Mutational analysis of a minibinder against a YdhG-like domain-containing protein

The target was a YdhG-like domain-containing protein. Its binding site consisted mainly of strands and loops, with aromatic side chains lying among polar ones. The binder was a helical protein of 74 residues that met this surface with its first two helices. All structures and binding effects described here were computed rather than measured.

Target sequence: MEPVKITYESIDDYITQAPLEIRKKLEAVRKVIHEAAPEAEEKISYQMPTFFLHGNLVHFAAFKKHIGFYPAPSGIEAFQEELAQYKGAKGSVQFPLDKPLPLDLISRIVKFRAAENREKAAAKAKK

Starting binder sequence: SFLKFRAKILIEAAEKHPEKSSEIMPYLLEVIKEIIEYPPNAREEIEELVKAMKKSGANFPKSIIELIKNFLSQ

Predicted structure:
């Protein structure tokens, strides 16, 4: 089924507009991010699912053959060795839809990013 | 296409928020790659995006510029 909607209001809206066969994988990514950073707020930024914790934390998006994960360049750098098996760029990594999602790795990246954001917020509050 | 619309949103965001480039450009690169690979009217859509990119005045990474140049030279 082709998407008929070009803007999204929430992560719920995004997932319900995605092809049926990938919705469980999108929910799995959403769930692991929430569990890794339970204080993070869901939002939409750049028309993609976004988690916010003292600033944008991570984003993800569905593509035809993969899920794009965007944990900022620092998140990619910190896990470079474990991410080497995946296609990616400075601030992105691709998780193929035809393989199991690396949910434990996603969790660890999100926890790292959450720690970064909390540290920056704490440093800013001392000024 | 929906991908073209998505790319235009990202180009506009890059113009308005140059400090957010590190969040925007990785996603824009992947959207452009999808436009090149799948839609039958890819050339027309990429040419429209080039016009939008030039009009925006934003700075785009070499990875995006070279991807587009290589595609359009074919």
């Amino acid at each position: 089924m082709e998407p008929v909607k070009i803007t999204y209001e929430s992560i719920d809206d995004y997932i319900t507009q995605a092809p049926l066969e990938i919705r469980k994988k999108l929910e799995a990514v959403r769930k692991v991010i929430h569990e890794a950073a339970p204080e993070a707020e869901e939002k939409i930024s750049y028309q993609m699912p976004t988690f916010f914790l003292h600033g944008n934390l991570v984003h993800f998006a569905a593509f035809k053959k993969h899920i794009g994960f965007y944990p900022a360049p620092s998140g990619i750098e910190a896990f470079q060795e474990e991410l080497a098996q995946y296609k990616g760029a400075k601030g992105s990594v691709q998780f193929p839809l035809d393989k199991p999602l690396p949910l434990d790795l996603i969790s660890r990246i999100v926890k790292f990013r959450a720690a970064e954001n909390r540290e920056k917020a704490a440093a800013k509050a001392k000024k | 296409s929906f991908l073209k619309f998505r790319a235009k949103i990202l180009i506009e965001a890059a113009e308005k928020h140059p400090e957010k480039s590190s969040e925007i450009m990785p996603y824009l690169l992947e959207v452009i790659k999808e436009i090149i690979e799948y839609p039958p009217n890819a050339r027309e859509e990429i040419e429209e995006l080039v016009k939008a990119m030039k009009k925006s005045g934003a700075n785009f990474p070499k990875s995006i510029i070279e991807l587009i140049k290589n595609f359009l030279s074919q």

In each round, mutations were made in the incumbent, the best binder so far, and the variant was compared with it. The starting design was the first incumbent.

Round 1. F2E + E23Q altered both contact helices. Binder Phe2, in helix 1, had rested against target Ile6, while Glu23, in helix 2, had packed against and hydrogen-bonded to target Tyr46 and Asn56. Relative to the incumbent, predicted affinity was greatly lowered, and the pair was discarded. The variant could not be placed reliably on the target. Loss of the aromatic ring or of the charge at position 23 may have mattered, but the two effects were not separated.

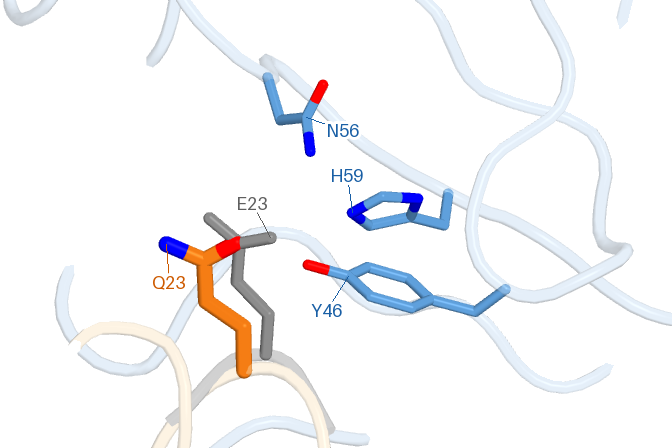
E23Q overlaid on the earlier design's pose, with the old side chain in gray, the new one in orange, and target Tyr46, Asn56 and His59 in blue. The close-ups each come from a single predicted structure, whose polar contacts are dashed; some don't hold up in repeat predictions, and the text doesn't count them.

Round 2. E30D shortened an acidic side chain in helix 2. Glu30 had contacted target Phe63, Tyr70 and Gln94, with hydrogen bonds to His66, Tyr70 and Gln94. In summary, E30D was a predicted improvement, and the variant became the incumbent. Asp30 kept the packing against Phe63 and Tyr70 and the hydrogen bond to Tyr70 but gave up the rest. The shorter, less flexible acid may have fitted this space well enough to outweigh the lost bonds.

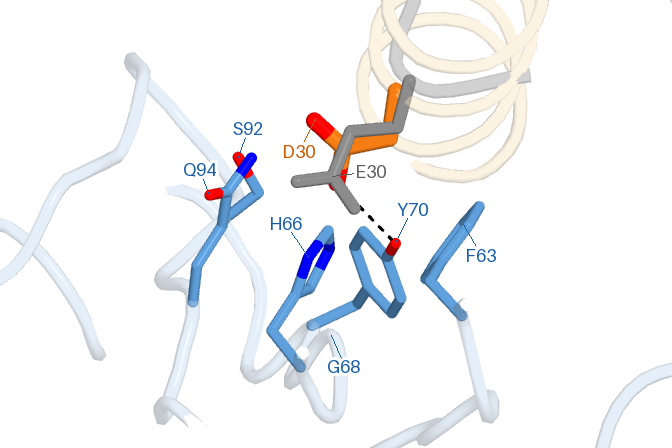
E30D with target Phe63, His66, Tyr70 and Gln94.

Round 3. E34L replaced a helix 2 glutamate that had lain against target Phe63 and hydrogen-bonded to the backbone of Lys64. Much weaker binding was computed for E34L, and it was not retained. No dependable binding geometry emerged. A leucine side chain can pack against a ring but cannot form hydrogen bonds, which suggested that the link to the target backbone was important.

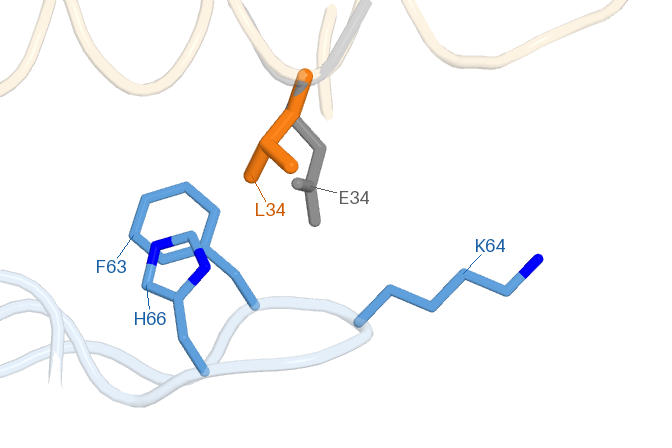
E34L overlaid on the earlier design's pose, with target Phe63, Lys64 and His66.

Round 4. D30M put a long, nonpolar side chain in place of binder Asp30, which had touched target Phe63 and hydrogen-bonded to Tyr70. Once D30M was made, the modelled interaction was severely undermined, so Asp30 stayed. Met30 reached target Phe63, His66, Gly68, Tyr70 and Gln94 but formed no hydrogen bond. Broader packing apparently did not compensate for the loss of a compact polar group.

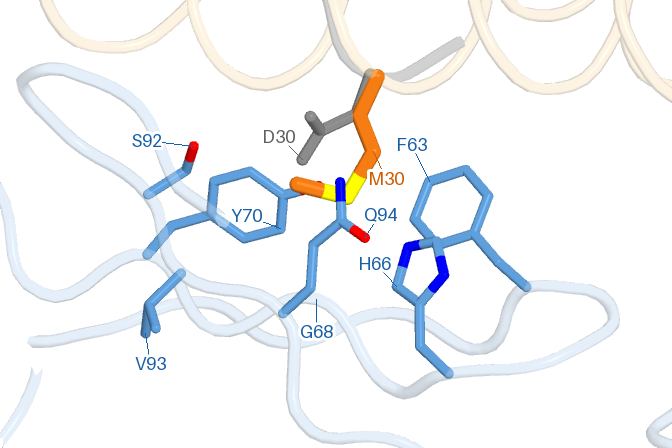
D30M with target Phe63, His66, Gly68, Tyr70 and Gln94.

Round 5. A13L + D30E enlarged Ala13, a helix 1 residue in contact with target Tyr46, and lengthened the binder aspartate beside target Phe63 and Tyr70. Judged against the incumbent, the variant's predicted hold was far looser, and it was set aside. The binder moved on the target, leaving Leu13 just grazing target Ile6 and Tyr8 and Glu30 without a consistent partner. Leucine may have been too bulky beside Tyr46, although glutamate had already proved less favorable than aspartate, so both mutations could have contributed.

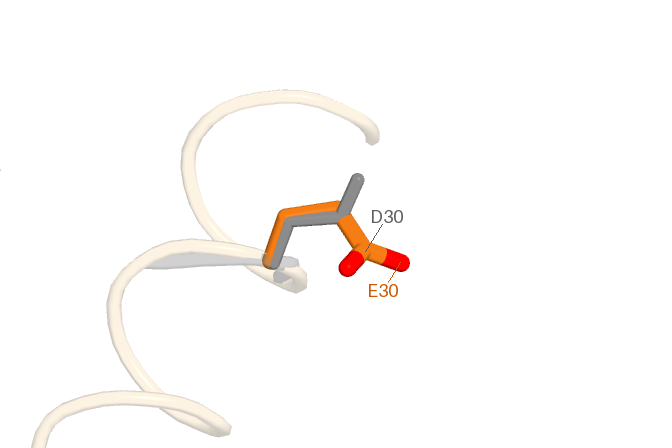
D30E, with the old binder overlaid on the new pose.

Round 6. Y27I + P39V changed helix 2 and a loop. Binder Tyr27 had packed against target Met48, Ala61, Phe63 and Tyr70, whereas Pro39 had made no lasting contact. Where both mutations were made, predicted affinity climbed, and both were carried forward. Ile27 sat against target Tyr46, Met48, His59 and Tyr70, and Val39 stayed off the interface. Elsewhere, binder Arg6 gained a hydrogen bond to the backbone of target Gln47 and contact with Met48, binder Glu23 met target His59, and binder Pro26 left target Tyr70. The smaller, branched Ile27 plausibly let the helices settle more favorably, though a contribution from Val39 could not be excluded.

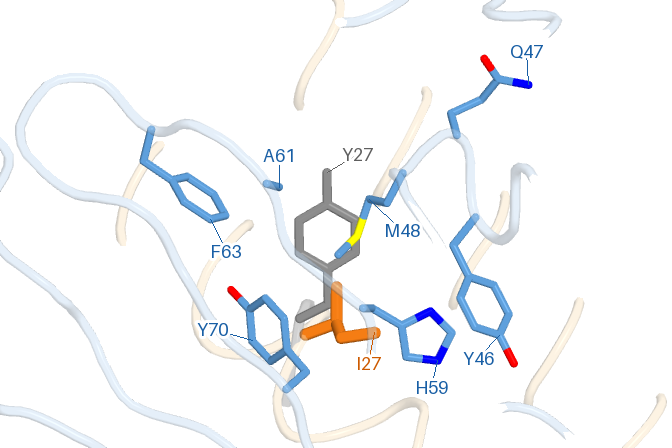
Y27I with target Tyr46, Met48, His59, Ala61, Phe63 and Tyr70.

Round 7. E34V placed a short, branched residue where binder Glu34 had engaged target Phe63 and the Lys64 backbone. Relative to the incumbent, computed affinity was sharply lowered, and Glu34 was kept. The variant's position on the target was uncertain. Like leucine, valine lacks a hydrogen-bonding side chain, again pointing to a need for glutamate's polar tip.

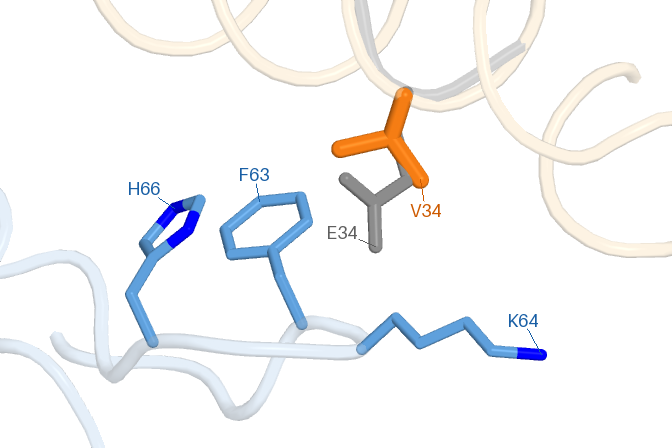
E34V overlaid on the earlier design's pose, with target Phe63, Lys64 and His66.

Round 8. F5E + L10F modified helix 1, where Phe5 had lain against target Lys5 and Thr7, and Leu10 against target Tyr46. The prediction amounted to a setback, and neither mutation was adopted. Glu5 touched target Ile6 instead, and Phe10 contacted target Tyr46 and Met48. Binder Phe2 lost target Tyr8, and binder Arg6 lost its interactions with target Gln47 and Met48. The pair seemed to disturb the seating of helix 1, with neither mutation identifiable as the cause.

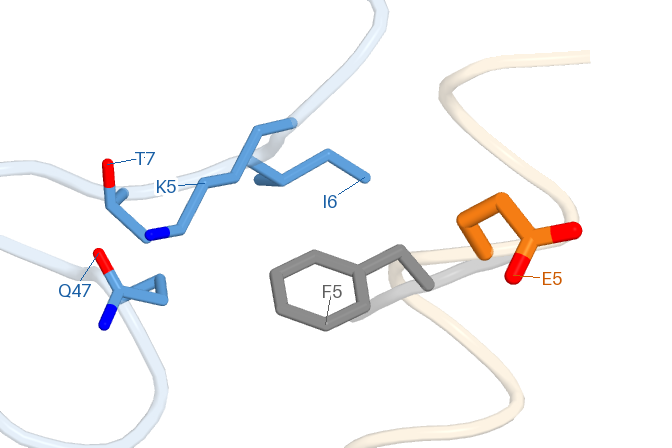
F5E with target Lys5, Ile6, Thr7 and Gln47.

Round 9. S73N exchanged small polar residues in helix 4, where Ser73 had no regular contact with the target. Essentially unaltered binding was computed for S73N, and the incumbent stood. Asn73 also lay outside the interface, which probably explained the neutral result.

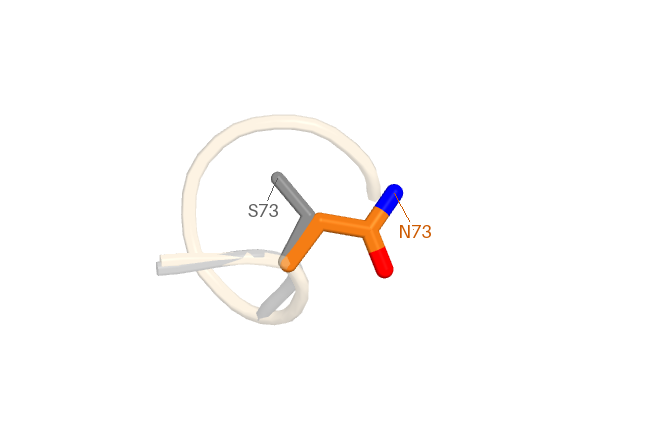
Close-up of S73N in the binder.

Round 10. R6M removed the charge of a helix 1 arginine that had hydrogen-bonded to the backbone of target Gln47 and leaned on Met48. Once R6M was made, the predicted interaction was strengthened, giving a new incumbent. Met6 retained the Met48 contact without the hydrogen bond. Stripping water from a charged group is costly, so a flexible nonpolar chain may have suited this spot better.

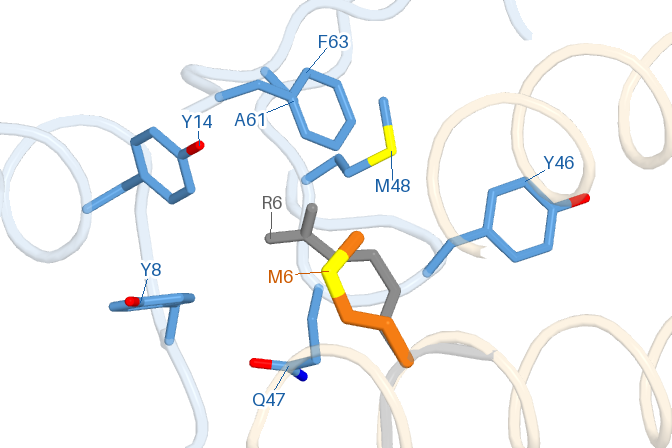
R6M with target Tyr8, Tyr46, Gln47, Met48 and Phe63.

Round 11. D30Y introduced a large ring in place of the binder aspartate that had packed against target Phe63 and Tyr70 and bonded to the latter. Judged against the incumbent, the variant's modelled hold was much looser, and it was dropped. Tyr30 contacted target Gly88 and Gln94 and hydrogen-bonded to the Gly88 backbone. The ring presumably did not fit the aspartate's place, and its new bond did not make up for the contacts lost.

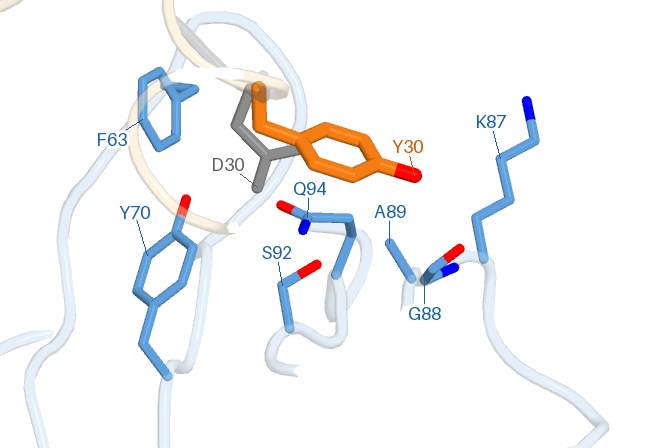
D30Y with target Phe63, Tyr70, Gly88 and Gln94.

Round 12. E23M replaced the helix 2 glutamate that by then packed against and hydrogen-bonded to target Tyr46, Asn56 and His59. Where E23M was made, predicted affinity was roughly preserved, and the incumbent kept Glu23. Met23 rested on target Asn56 and Ala72. Nonpolar packing may have offset the lost bonds. This tolerance also cast suspicion on F2E in round 1, although both the substitution at position 23 and the background had differed there.

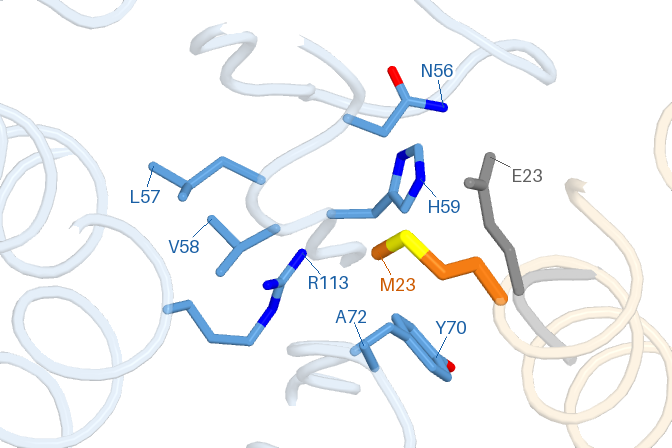
E23M with target Asn56, His59, Tyr70 and Ala72.

Round 13. Y38V trimmed the tyrosine at the end of helix 2, which had lain along target Lys64 and Lys65. Relative to the incumbent, expected affinity was greatly lowered, and Tyr38 remained. Val38 made no persistent contact. Binder Asp30 gained a hydrogen bond to target Gln94, but binder Phe2, Ile9 and Ser22 parted from target Gln47, Tyr46 and Pro73, respectively. By reaching the lysine loop, the ring probably steadied the wider interface.

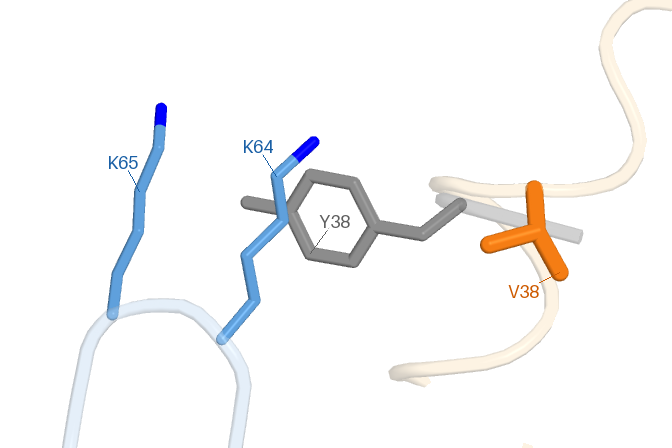
Y38V with target Lys64 and Lys65.

Round 14. I9Y + I24R replaced isoleucines in helices 1 and 2 that had both touched target Tyr46. In sum, the pair was a large predicted setback and was discarded. Tyr9 and Arg24 still contacted Tyr46, but binder Ala13 no longer did, and binder Phe5 lost target Thr7. Added bulk or charge may have disrupted the packing around Tyr46, though the share of each mutation was unresolved.

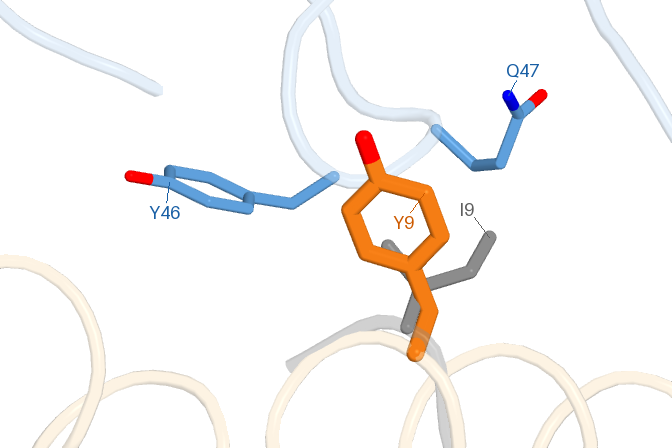
I9Y with target Tyr46 and Gln47.

Round 15. D30F substituted a nonpolar ring for binder Asp30, the neighbor of target Phe63 and hydrogen-bond partner of Tyr70. Far weaker binding was computed for D30F, leaving the incumbent unchanged. Phe30 spread across target Tyr70, Gly88, Ser92, Val93 and Gln94, while binder Ser22 lost target Pro73. As with tyrosine, excess size and the loss of the Phe63 contact and Tyr70 bond were the likely causes.

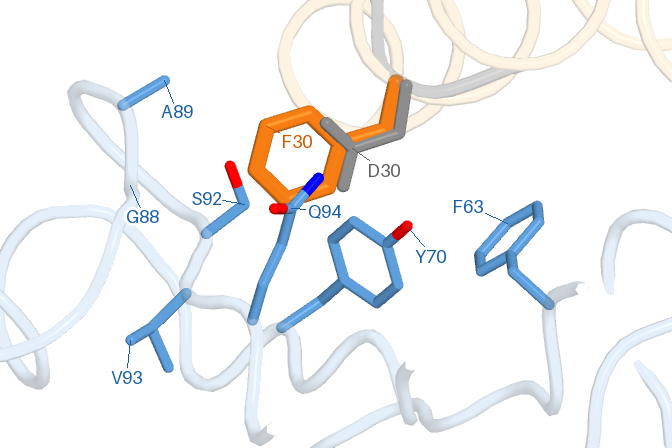
D30F with target Phe63, Tyr70, Gly88, Ser92, Val93 and Gln94.

Round 16. D30I put a branched hydrocarbon where binder Asp30 had engaged target Phe63 and Tyr70. Once D30I was made, the predicted interaction was strongly undermined, and the mutation was not kept. Ile30 touched only Phe63. That even this moderately sized residue fared poorly suggested that polarity mattered here as well as size.

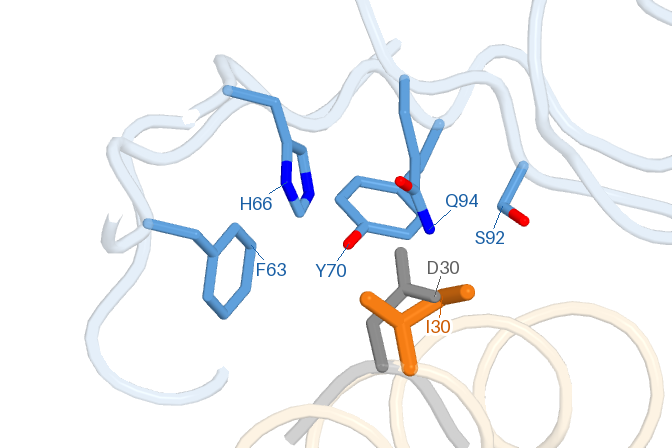
D30I with target Phe63, His66, Tyr70 and Gln94.

The best design overall was the incumbent from round 10, carrying R6M + Y27I + E30D + P39V. It was predicted to bind far better than the starting design, and its interface was modelled with confidence.

Final binder sequence: SFLKFMAKILIEAAEKHPEKSSEIMPILLDVIKEIIEYVPNAREEIEELVKAMKKSGANFPKSIIELIKNFLSQ

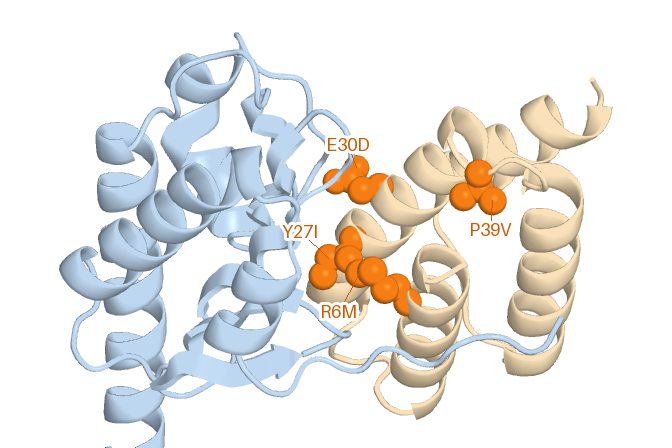
The whole final complex, with the target in pale blue, the binder in pale orange and the side chains that differ from the start as orange spheres.

Taken together, the predictions favored a nonpolar patch over target Tyr46 and Met48, supplied by binder Met6, Ile9, Leu10, Ala13, Ile24 and Ile27. Methionine was preferred to arginine at position 6, and isoleucine at 27 was favored in combination with Val39. Binder Phe2 and Phe5 covered the target's N-terminal loop. Variants that made either ring acidic, or enlarged the residues around target Tyr46, fared worse, although these mutations were tested only in pairs.

Along helix 2, the predictions favored a short acid at position 30 bonded to target Tyr70, a glutamate at 34 reaching the backbone of target Lys64, and a tyrosine at 38 against target Lys64 and Lys65. The clearest things to avoid were longer, aromatic or aliphatic residues at 30, aliphatic residues at 34, and a short side chain such as valine at 38. Binder position 23 accepted glutamate or methionine, and position 73 serine or asparagine. Additional contacts did not by themselves improve predicted binding, which appeared to depend more on matching each side chain's size and polarity to its place on the target.